Sequence variants of a minibinder against a plant ADF-H domain protein

The target is an ADF-H (actin-depolymerizing factor homology) domain-containing protein from flowering plants (Mesangiospermae), possibly a single domain of it. The modelled site comprises one face of a helix and the target's N-terminal segment.

Target sequence: MATLLRSSSNASSGMGVADHCKDIFLELQRKKVHRYVIFKIDEKLKEVIVEKTGGAAESFDDFMTALPENDCRYAIYDFDFVTEENCQKSKIFFIAWSPSVSRIRAKMLYATSKERFRRELDGVHYEIQATDPTELDIEVLRDRAH

Starting binder sequence: NNLTPEQREAREILEMIIEALYERLMRVHERVEELEKMGRRSREEERELRRLKVIFDFLFWLVMDLIDELDRNQ

Predicted starting complex, target first:
Amino acid sequence: MATLLRSSSNASSGMGVADHCKDIFLELQRKKVHRYVIFKIDEKLKEVIVEKTGGAAESFDDFMTALPENDCRYAIYDFDFVTEENCQKSKIFFIAWSPSVSRIRAKMLYATSKERFRRELDGVHYEIQATDPTELDIEVLRDRAH
Amino acid sequence: NNLTPEQREAREILEMIIEALYERLMRVHERVEELEKMGRRSREEERELRRLKVIFDFLFWLVMDLIDELDRNQ
């Protein structure tokens, strides 16, 4: 009974955000030294933390390989492309990776923490919610960037 | 660890219940986010938002507790 009537920690407000997350995002945004960043929720710290960074030379396939098949993550991917006018452009994607096969507990935690985390990352251009690899491929990013 | 066939059937039913609660919880969450993104909300929408946040917090912990109970019985 007491567990079911747990005092109202505000689940709708989500997990906190470790300071390092913003620092790494700013490095990606300003210095172009990271192709992507993968974040995870640390339940002990009750925070979103940086799990892994990808170097500027890594590919989208390298990024996809870094995502777990059966667990949730957030990610930032810096998508580079050339416009029809032959201009080099960069668009920053926020990715909510939530495989359908993930544990329900993880899917709930990541769903409820997304907006709080997203608001800490100023300058994201697009957001993708993906539940399997077909919803997250390079053509999806390219289509959104146009 | 060694569930009888009847206990395994009961566990499967509980898993189905958890999934149904999860799906409903996510719809409530979606509506809360929709209301929060509005630039202006009517008085009725403000009341709805407050109610749904309470319902969501309750359902969230209910589902988390059920999952934890299921894991204890493995």
């Amino acid at each position: 009974m007491a567990t079911l009537l747990r005092s109202s920690s505000n689940a709708s407000s989500g997990m906190g955000v470790a300071d390092h997350c913003k620092d790494i995002f700013l490095e990606l945004q300003r210095k172009k030294v990271h192709r992507y960043v993968i974040f995870k929720i640390d339940e002990k710290l009750k925070e979103v933390i940086v799990e892994k960074t990808g170097g500027a030379a890594e590919s989208f396939d390298d990024f996809m390989t870094a995502l777990p098949e059966n667990d949730c993550r957030y990610a930032i991917y810096d998508f580079d492309f050339v416009t029809e006018e032959n201009c080099q452009k960069s668009k920053i994607f926020f990715i909510a990776w939530s495989p359908s096969v993930s544990r329900i507990r993880a899917k709930m935690l990541y769903a409820t923490s997304k907006e709080r985390f997203r608001r800490e990352l100023d300058g994201v251009h697009y957001e993708i919610q993906a539940t399997d690899p077909t919803e997250l491929d390079i053509e999806v990013l390219r289509d959104r960037a146009h | 660890n060694n569930l009888t066939p009847e206990q395994r059937e009961a566990r499967e039913i509980l898993e189905m219940i958890i999934e149904a609660l999860y799906e409903r919880l996510m719809r409530v969450h979606e509506r809360v986010e929709e209301l929060e993104k509005m630039g202006r909300r009517s008085r009725e929408e403000e009341r709805e938002l407050r109610r749904l946040k309470v319902i969501f917090d309750f359902l969230f912990w209910l589902v988390m507790d059920l999952i934890d109970e299921l894991d204890r019985n493995q």

The 74-residue binder faces this site with two helices. All structures are computed, and each effect described reflects a model's assessment of the interface rather than a measurement. Each design is made from and compared with the template, the best design up to that point.

1. With aspartate in place of Tyr22 in helix 1, predicted affinity decreases. The tyrosine lies against target Ile104, Lys107 and Met108, whereas the variant cannot be placed reliably. A short, charged side chain is probably poor cover for this largely nonpolar patch.

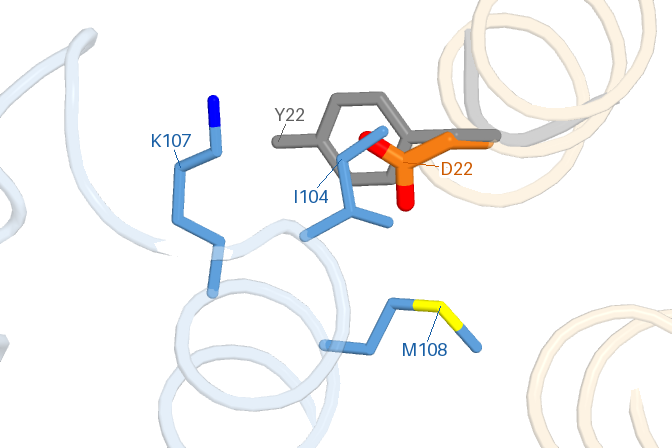
Aspartate (orange) in place of Tyr22 (gray), overlaid on the template's pose, with target Ile104, Lys107 and Met108 (blue). The close-ups each come from a single predicted structure, whose polar contacts are dashed; the text follows the consensus of the predictions, so the two can differ.

2. Isoleucine in place of Asp57 in helix 2 leaves predicted affinity about the same. The binder shifts, and this position's contact moves from target Ala11 to Ser13. Gains elsewhere, including a hydrogen bond to target Ser12, may offset lost packing on target Ile104 and Lys107. The template is unchanged.

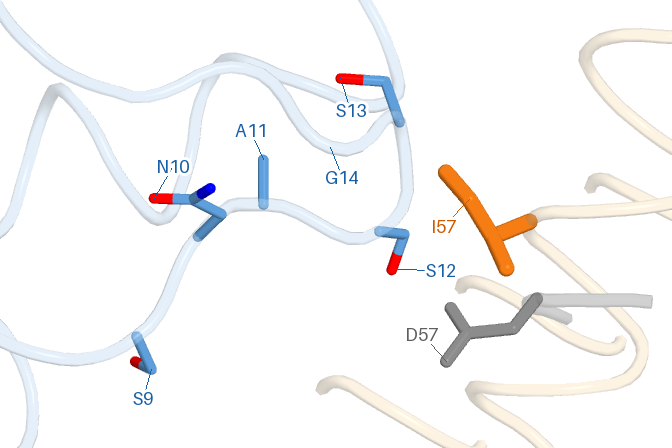
Isoleucine in place of Asp57, with target Ala11, Ser12 and Ser13.

3. A design with glutamine in place of His29 and tyrosine in place of Lys37, both in helix 1, is predicted to bind worse. The histidine hydrogen-bonds to the backbone of target Ala111 and touches Thr112, while the lysine only grazes target Glu115. The variant has no dependable pose, and neither change can be singled out.

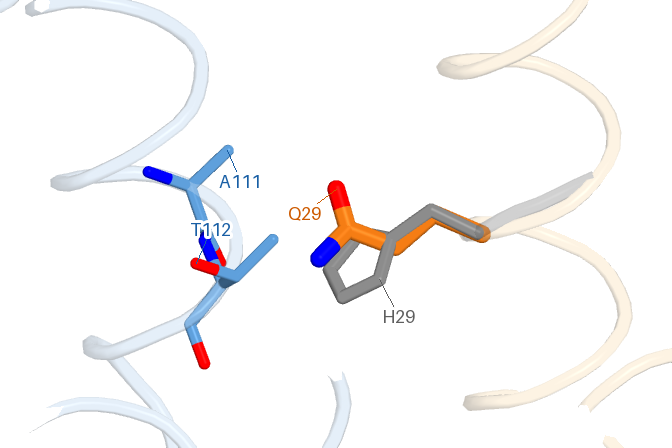
Glutamine in place of His29, overlaid on the template's pose, with target Ala111 and Thr112.

4. Histidine in place of Lys37, together with leucine in place of Phe60 in helix 2, is expected to reduce affinity. The variant's placement is uncertain. Losing the ring that covers target Met108 and Thr112 plausibly matters more than losing the peripheral lysine, although the effects are not separated.

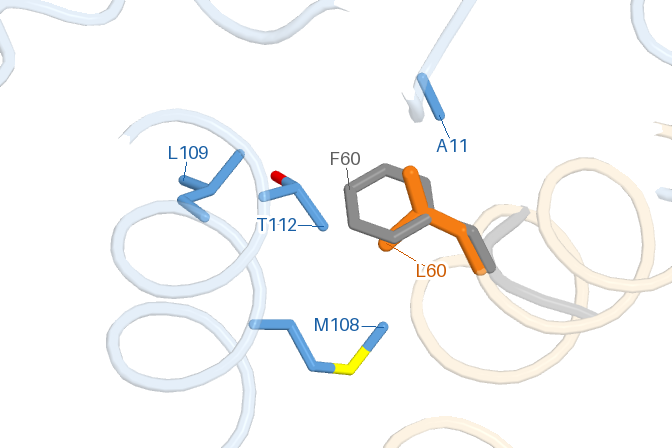
Leucine in place of Phe60, overlaid on the template's pose, with target Met108 and Thr112.

5. With arginine in place of Phe60, predicted affinity is far lower. No reliable binding mode emerges, which suggests that the surface at target Met108 and Thr112 accommodates a charge much less readily than an aromatic ring.

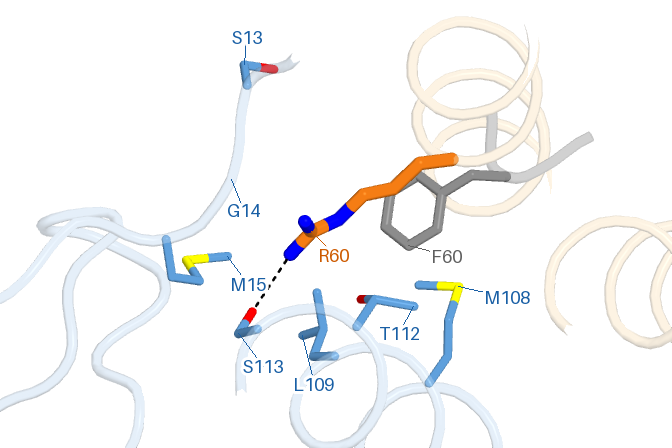
Arginine in place of Phe60, with target Met108, Leu109 and Thr112.

6. Asparagine in place of Trp61 in helix 2 is expected to enhance affinity. The tryptophan rests on target Arg6, whereas the asparagine has no consistent partner. The binder shifts, gaining contacts with target Ser9, Ala11 and Ser13 and losing some along the target helix. Removing the indole may permit a better overall fit. This design becomes the template.

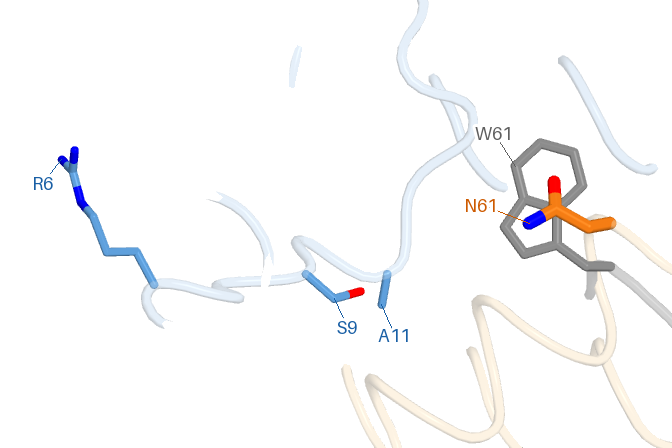
Asparagine in place of Trp61, with target Arg6, Ser9 and Ala11.

7. With phenylalanine in place of Leu25 and valine in place of Glu33, both in helix 1, predicted affinity increases. The ring keeps the leucine's contact with target Met108 and also reaches Thr112. Valine packs against target Glu115, where glutamate places a like charge, and in the shifted pose binder Lys37 forms a salt bridge with that residue. Broader packing and relief of repulsion may both contribute, and both changes are carried forward.

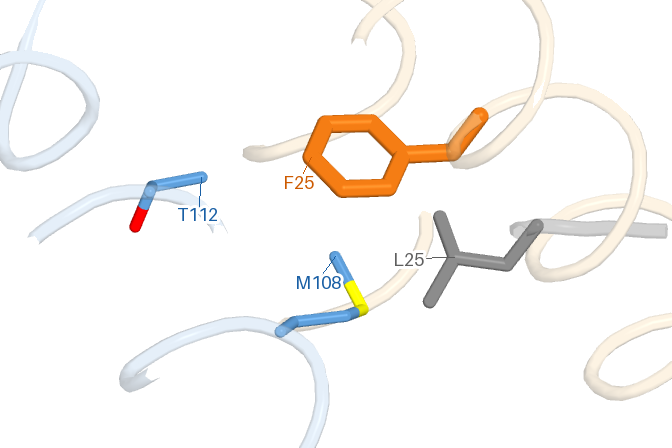
Phenylalanine in place of Leu25, with target Met108 and Thr112.

8. A design with asparagine in place of Asp57 and lysine in place of Val63, both in helix 2, is predicted to bind far worse. In the template, the aspartate hydrogen-bonds to target Ser12 and the valine touches target Met108. The variant cannot be positioned with confidence. Charge beside the methionine is the likelier cause, since position 57 tolerates replacement in design 2.

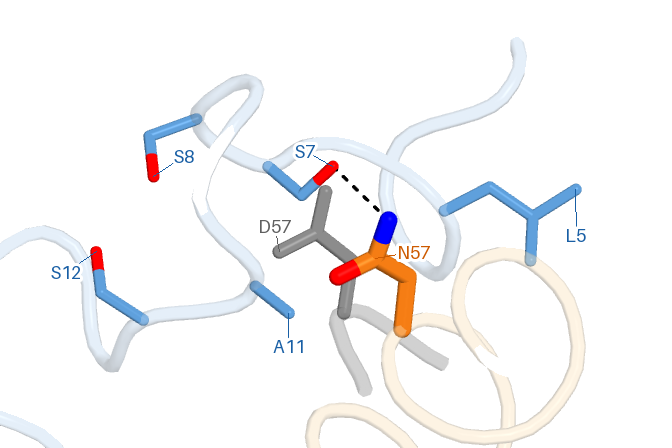
Asparagine in place of Asp57, with target Ser7, Ala11 and Ser12.

9. With asparagine in place of binder Arg11 in helix 1 and histidine in place of Phe56 in helix 2, predicted affinity is higher. Neither residue at position 11 engages the target steadily, and the histidine only brushes target Ser12 and Thr112, against which the phenylalanine packs. The contacts do not explain the gain. Both changes enter the template.

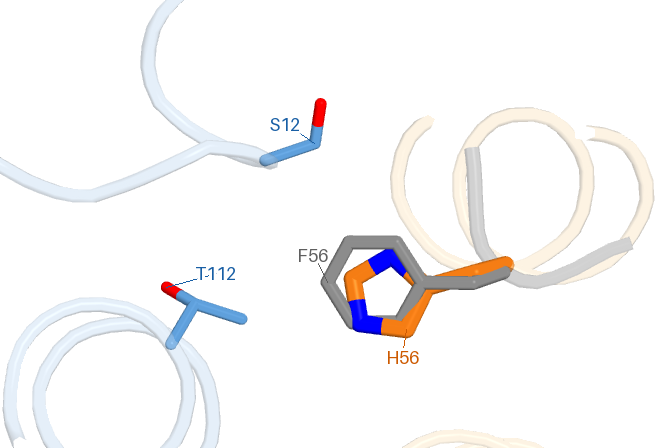
Histidine in place of Phe56, with target Ser12 and Thr112.

10. Phenylalanine in place of both Tyr22 and Ile67 is expected to reduce affinity greatly. Position 22 still meets target Ile104, Lys107 and Met108, and position 67, in helix 2, still meets target Ile104 and Arg105. Binder Phe58 loses contact with target Leu5. The missing hydroxyl or the added bulk could be responsible, but the contacts hardly account for so large an effect.

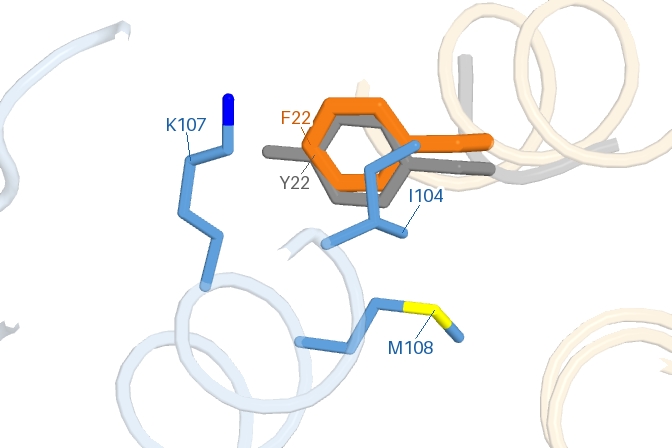
Phenylalanine in place of Tyr22, with target Ile104, Lys107 and Met108.

11. With phenylalanine in place of Met26 in helix 1 and leucine in place of Phe58 in helix 2, predicted affinity decreases sharply. Position 26 gives up target Ala111, and binder Phe25 loses target Thr112. Phe58 spans target Met1, Leu4 and Leu5, of which leucine reaches only Leu5. Poorer packing on either part of the site could explain the result.

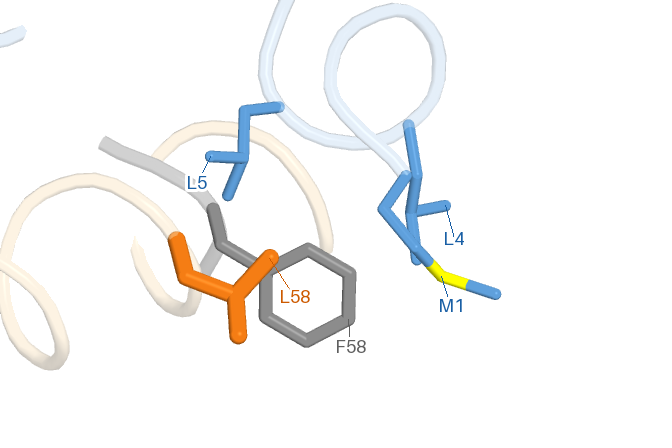
Leucine in place of Phe58, with target Met1, Leu4 and Leu5.

12. Tryptophan in place of Phe60 has little effect on predicted affinity. The larger ring retains target Ala11, Ser12, Met108 and Thr112 and adds Leu109, which binder Met64 relinquishes. The exchange appears even, and the template keeps phenylalanine.

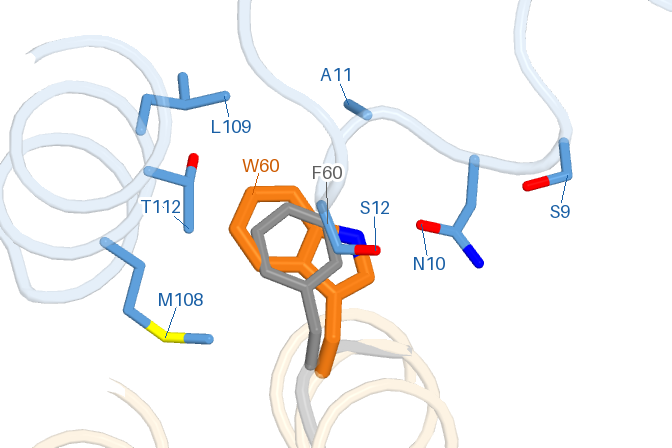
Tryptophan in place of Phe60, with target Ala11, Ser12, Met108, Leu109 and Thr112.

13. A design with tyrosine in place of Asn61 is predicted to bind about as well as the template and is not adopted. The asparagine, which now touches target Ser7, gives way to a ring against target Arg6 and Ser12, while binder Phe58 loses target Leu5. Aromatic character alone therefore seems not to explain design 6.

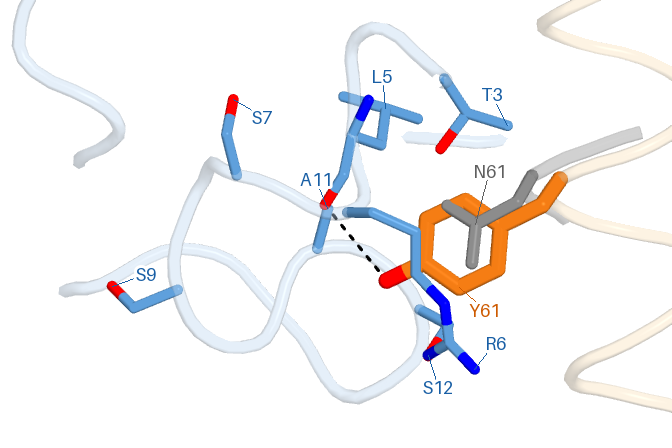
Tyrosine in place of Asn61, with target Arg6, Ser7 and Ser12.

14. With asparagine in place of His29, predicted affinity is essentially unchanged. The shorter side chain loses the backbone hydrogen bond to target Ala111 and only skims that residue and Thr112, suggesting that the bond contributes little here. The template retains histidine.

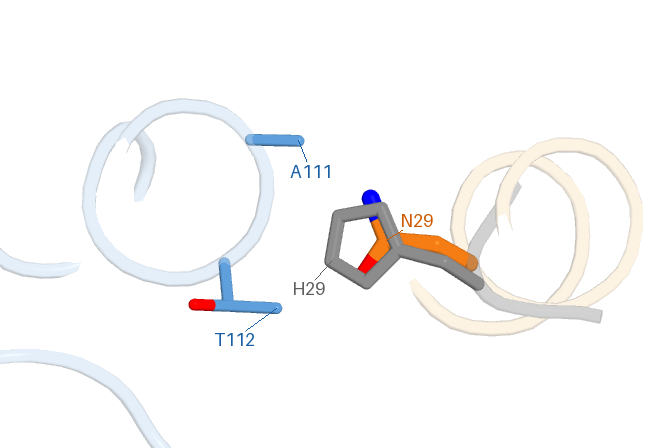
Asparagine in place of His29, with target Ala111 and Thr112.

15. Phenylalanine in place of Glu19 in helix 1, combined with leucine in place of Phe60, lowers predicted affinity. Position 19 scarcely reaches target Ile104 in either form. Leucine keeps target Ala11, Met108 and Thr112 but loses Ser12, and binder Phe58 loses target Leu5. As in design 4, the smaller residue at position 60 is a plausible but unisolated cause.

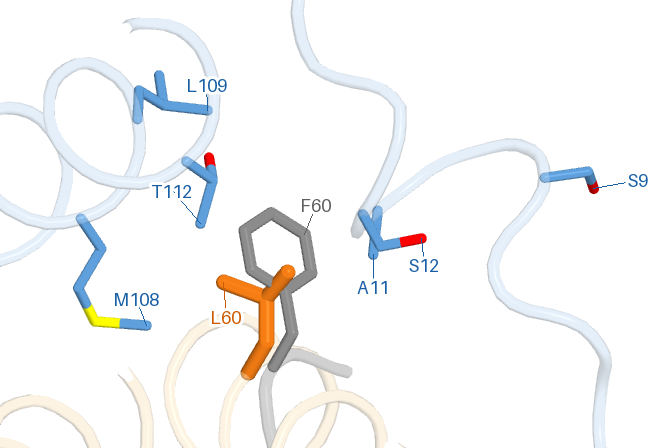
Leucine in place of Phe60, with target Ala11, Ser12, Met108 and Thr112.

16. With alanine in place of Phe25 and isoleucine in place of Lys37, the design is predicted to bind worse. Packing on target Met108 and Thr112 dwindles to a marginal contact with Met108, and the salt bridge to target Glu115 disappears. Either loss may contribute.

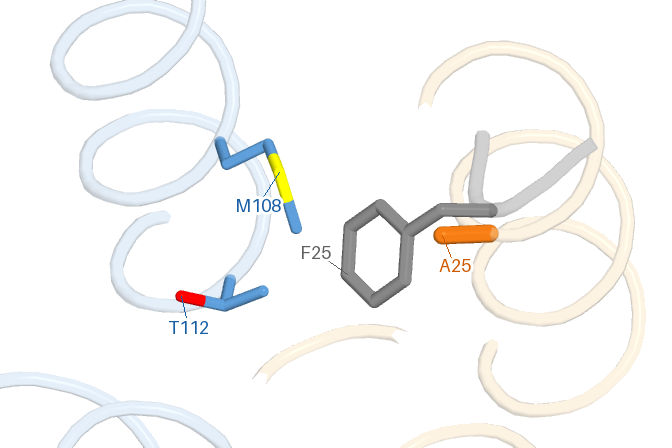
Alanine in place of Phe25, with target Met108 and Thr112.

17. Glutamine in place of Phe60 is expected to reduce affinity. Of the ring's partners, only target Met108 remains. Binder Asp57 also loses its hydrogen bond to target Ser12, and binder Met64 its contact with target Leu109. A flexible amide apparently cannot bridge the two parts of the site as a ring does.

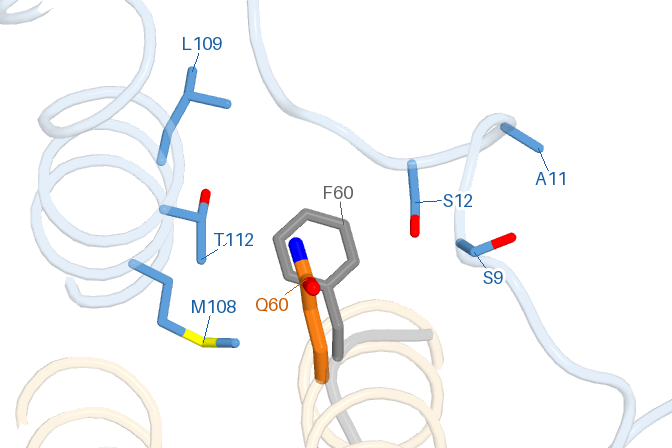
Glutamine in place of Phe60, with target Ser12, Met108 and Leu109.

18. With serine in place of Phe60 and leucine in place of Ile67, predicted affinity is much lower. Serine hardly reaches target Met108, and the neighboring contacts lost in design 17 are lost again. Leucine preserves packing on target Ile104 and Arg105, and binder Asp71 gains a salt bridge to the latter. The space vacated at position 60 probably dominates.

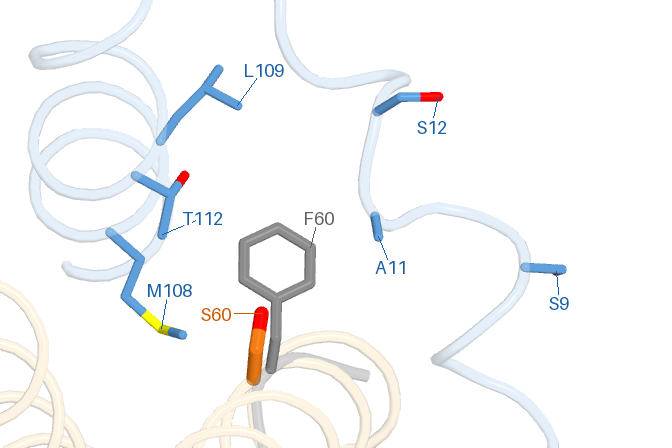
Serine in place of Phe60, with target Ser12, Met108 and Thr112.

19. Isoleucine in place of Val63 and phenylalanine in place of Met64, both in helix 2, leave predicted affinity similar. Position 63 still touches target Met108, and position 64 target Arg105, Met108 and Leu109. These larger nonpolar residues seem to fit without benefit and are not carried forward.

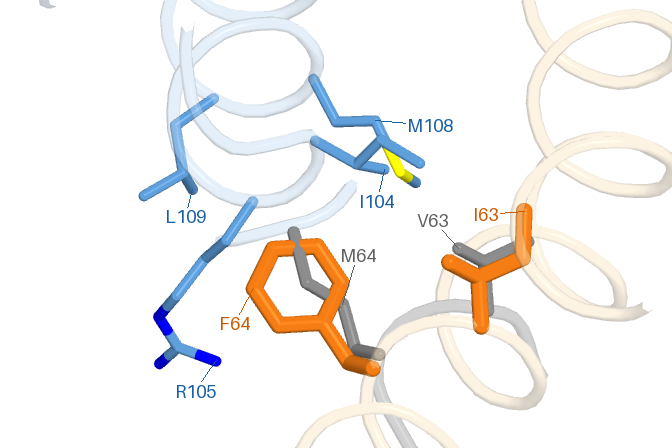
Isoleucine in place of Val63 and phenylalanine in place of Met64, with target Arg105, Met108 and Leu109.

Design 9 is the best overall and is predicted to bind far better than the starting binder, with a confidently modelled interface. It differs from the start by Asn11, Phe25, Val33, His56 and Asn61.

Final binder sequence: NNLTPEQREANEILEMIIEALYERFMRVHERVVELEKMGRRSREEERELRRLKVIHDFLFNLVMDLIDELDRNQ

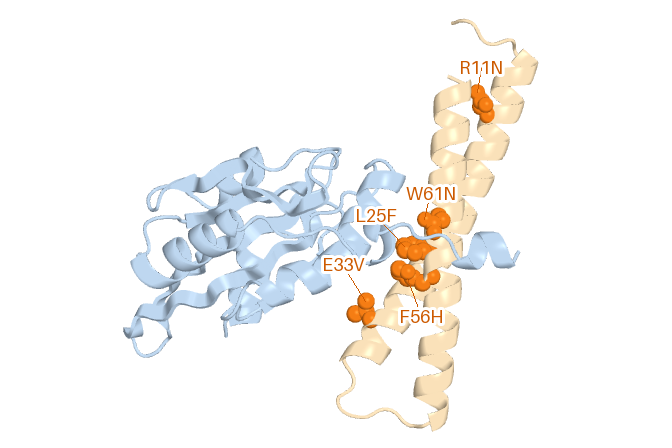
The final complex, with the target pale blue, the binder pale orange and side chains that differ from the start as orange spheres.

The predictions favor a nonpolar surface around target Met108, supplied by binder Tyr22, Phe25, Phe60, Val63 and Met64, with Ile67 alongside. Position 60 is best served by phenylalanine or tryptophan, which span the target helix and N-terminal segment, while positions 63 and 64 accept somewhat larger hydrophobic residues. On the evidence of paired changes, the predictions also favor keeping tyrosine at 22 with isoleucine at 67, methionine at 26 with phenylalanine at 58, and valine at 33 and lysine at 37 near target Glu115. Positions 29 and 57 appear more permissive, and position 61 accepts asparagine or tyrosine.

The predictions disfavor charge in the nonpolar patch, small or polar residues at position 60, tryptophan at position 61 and, probably, an acidic side chain facing target Glu115.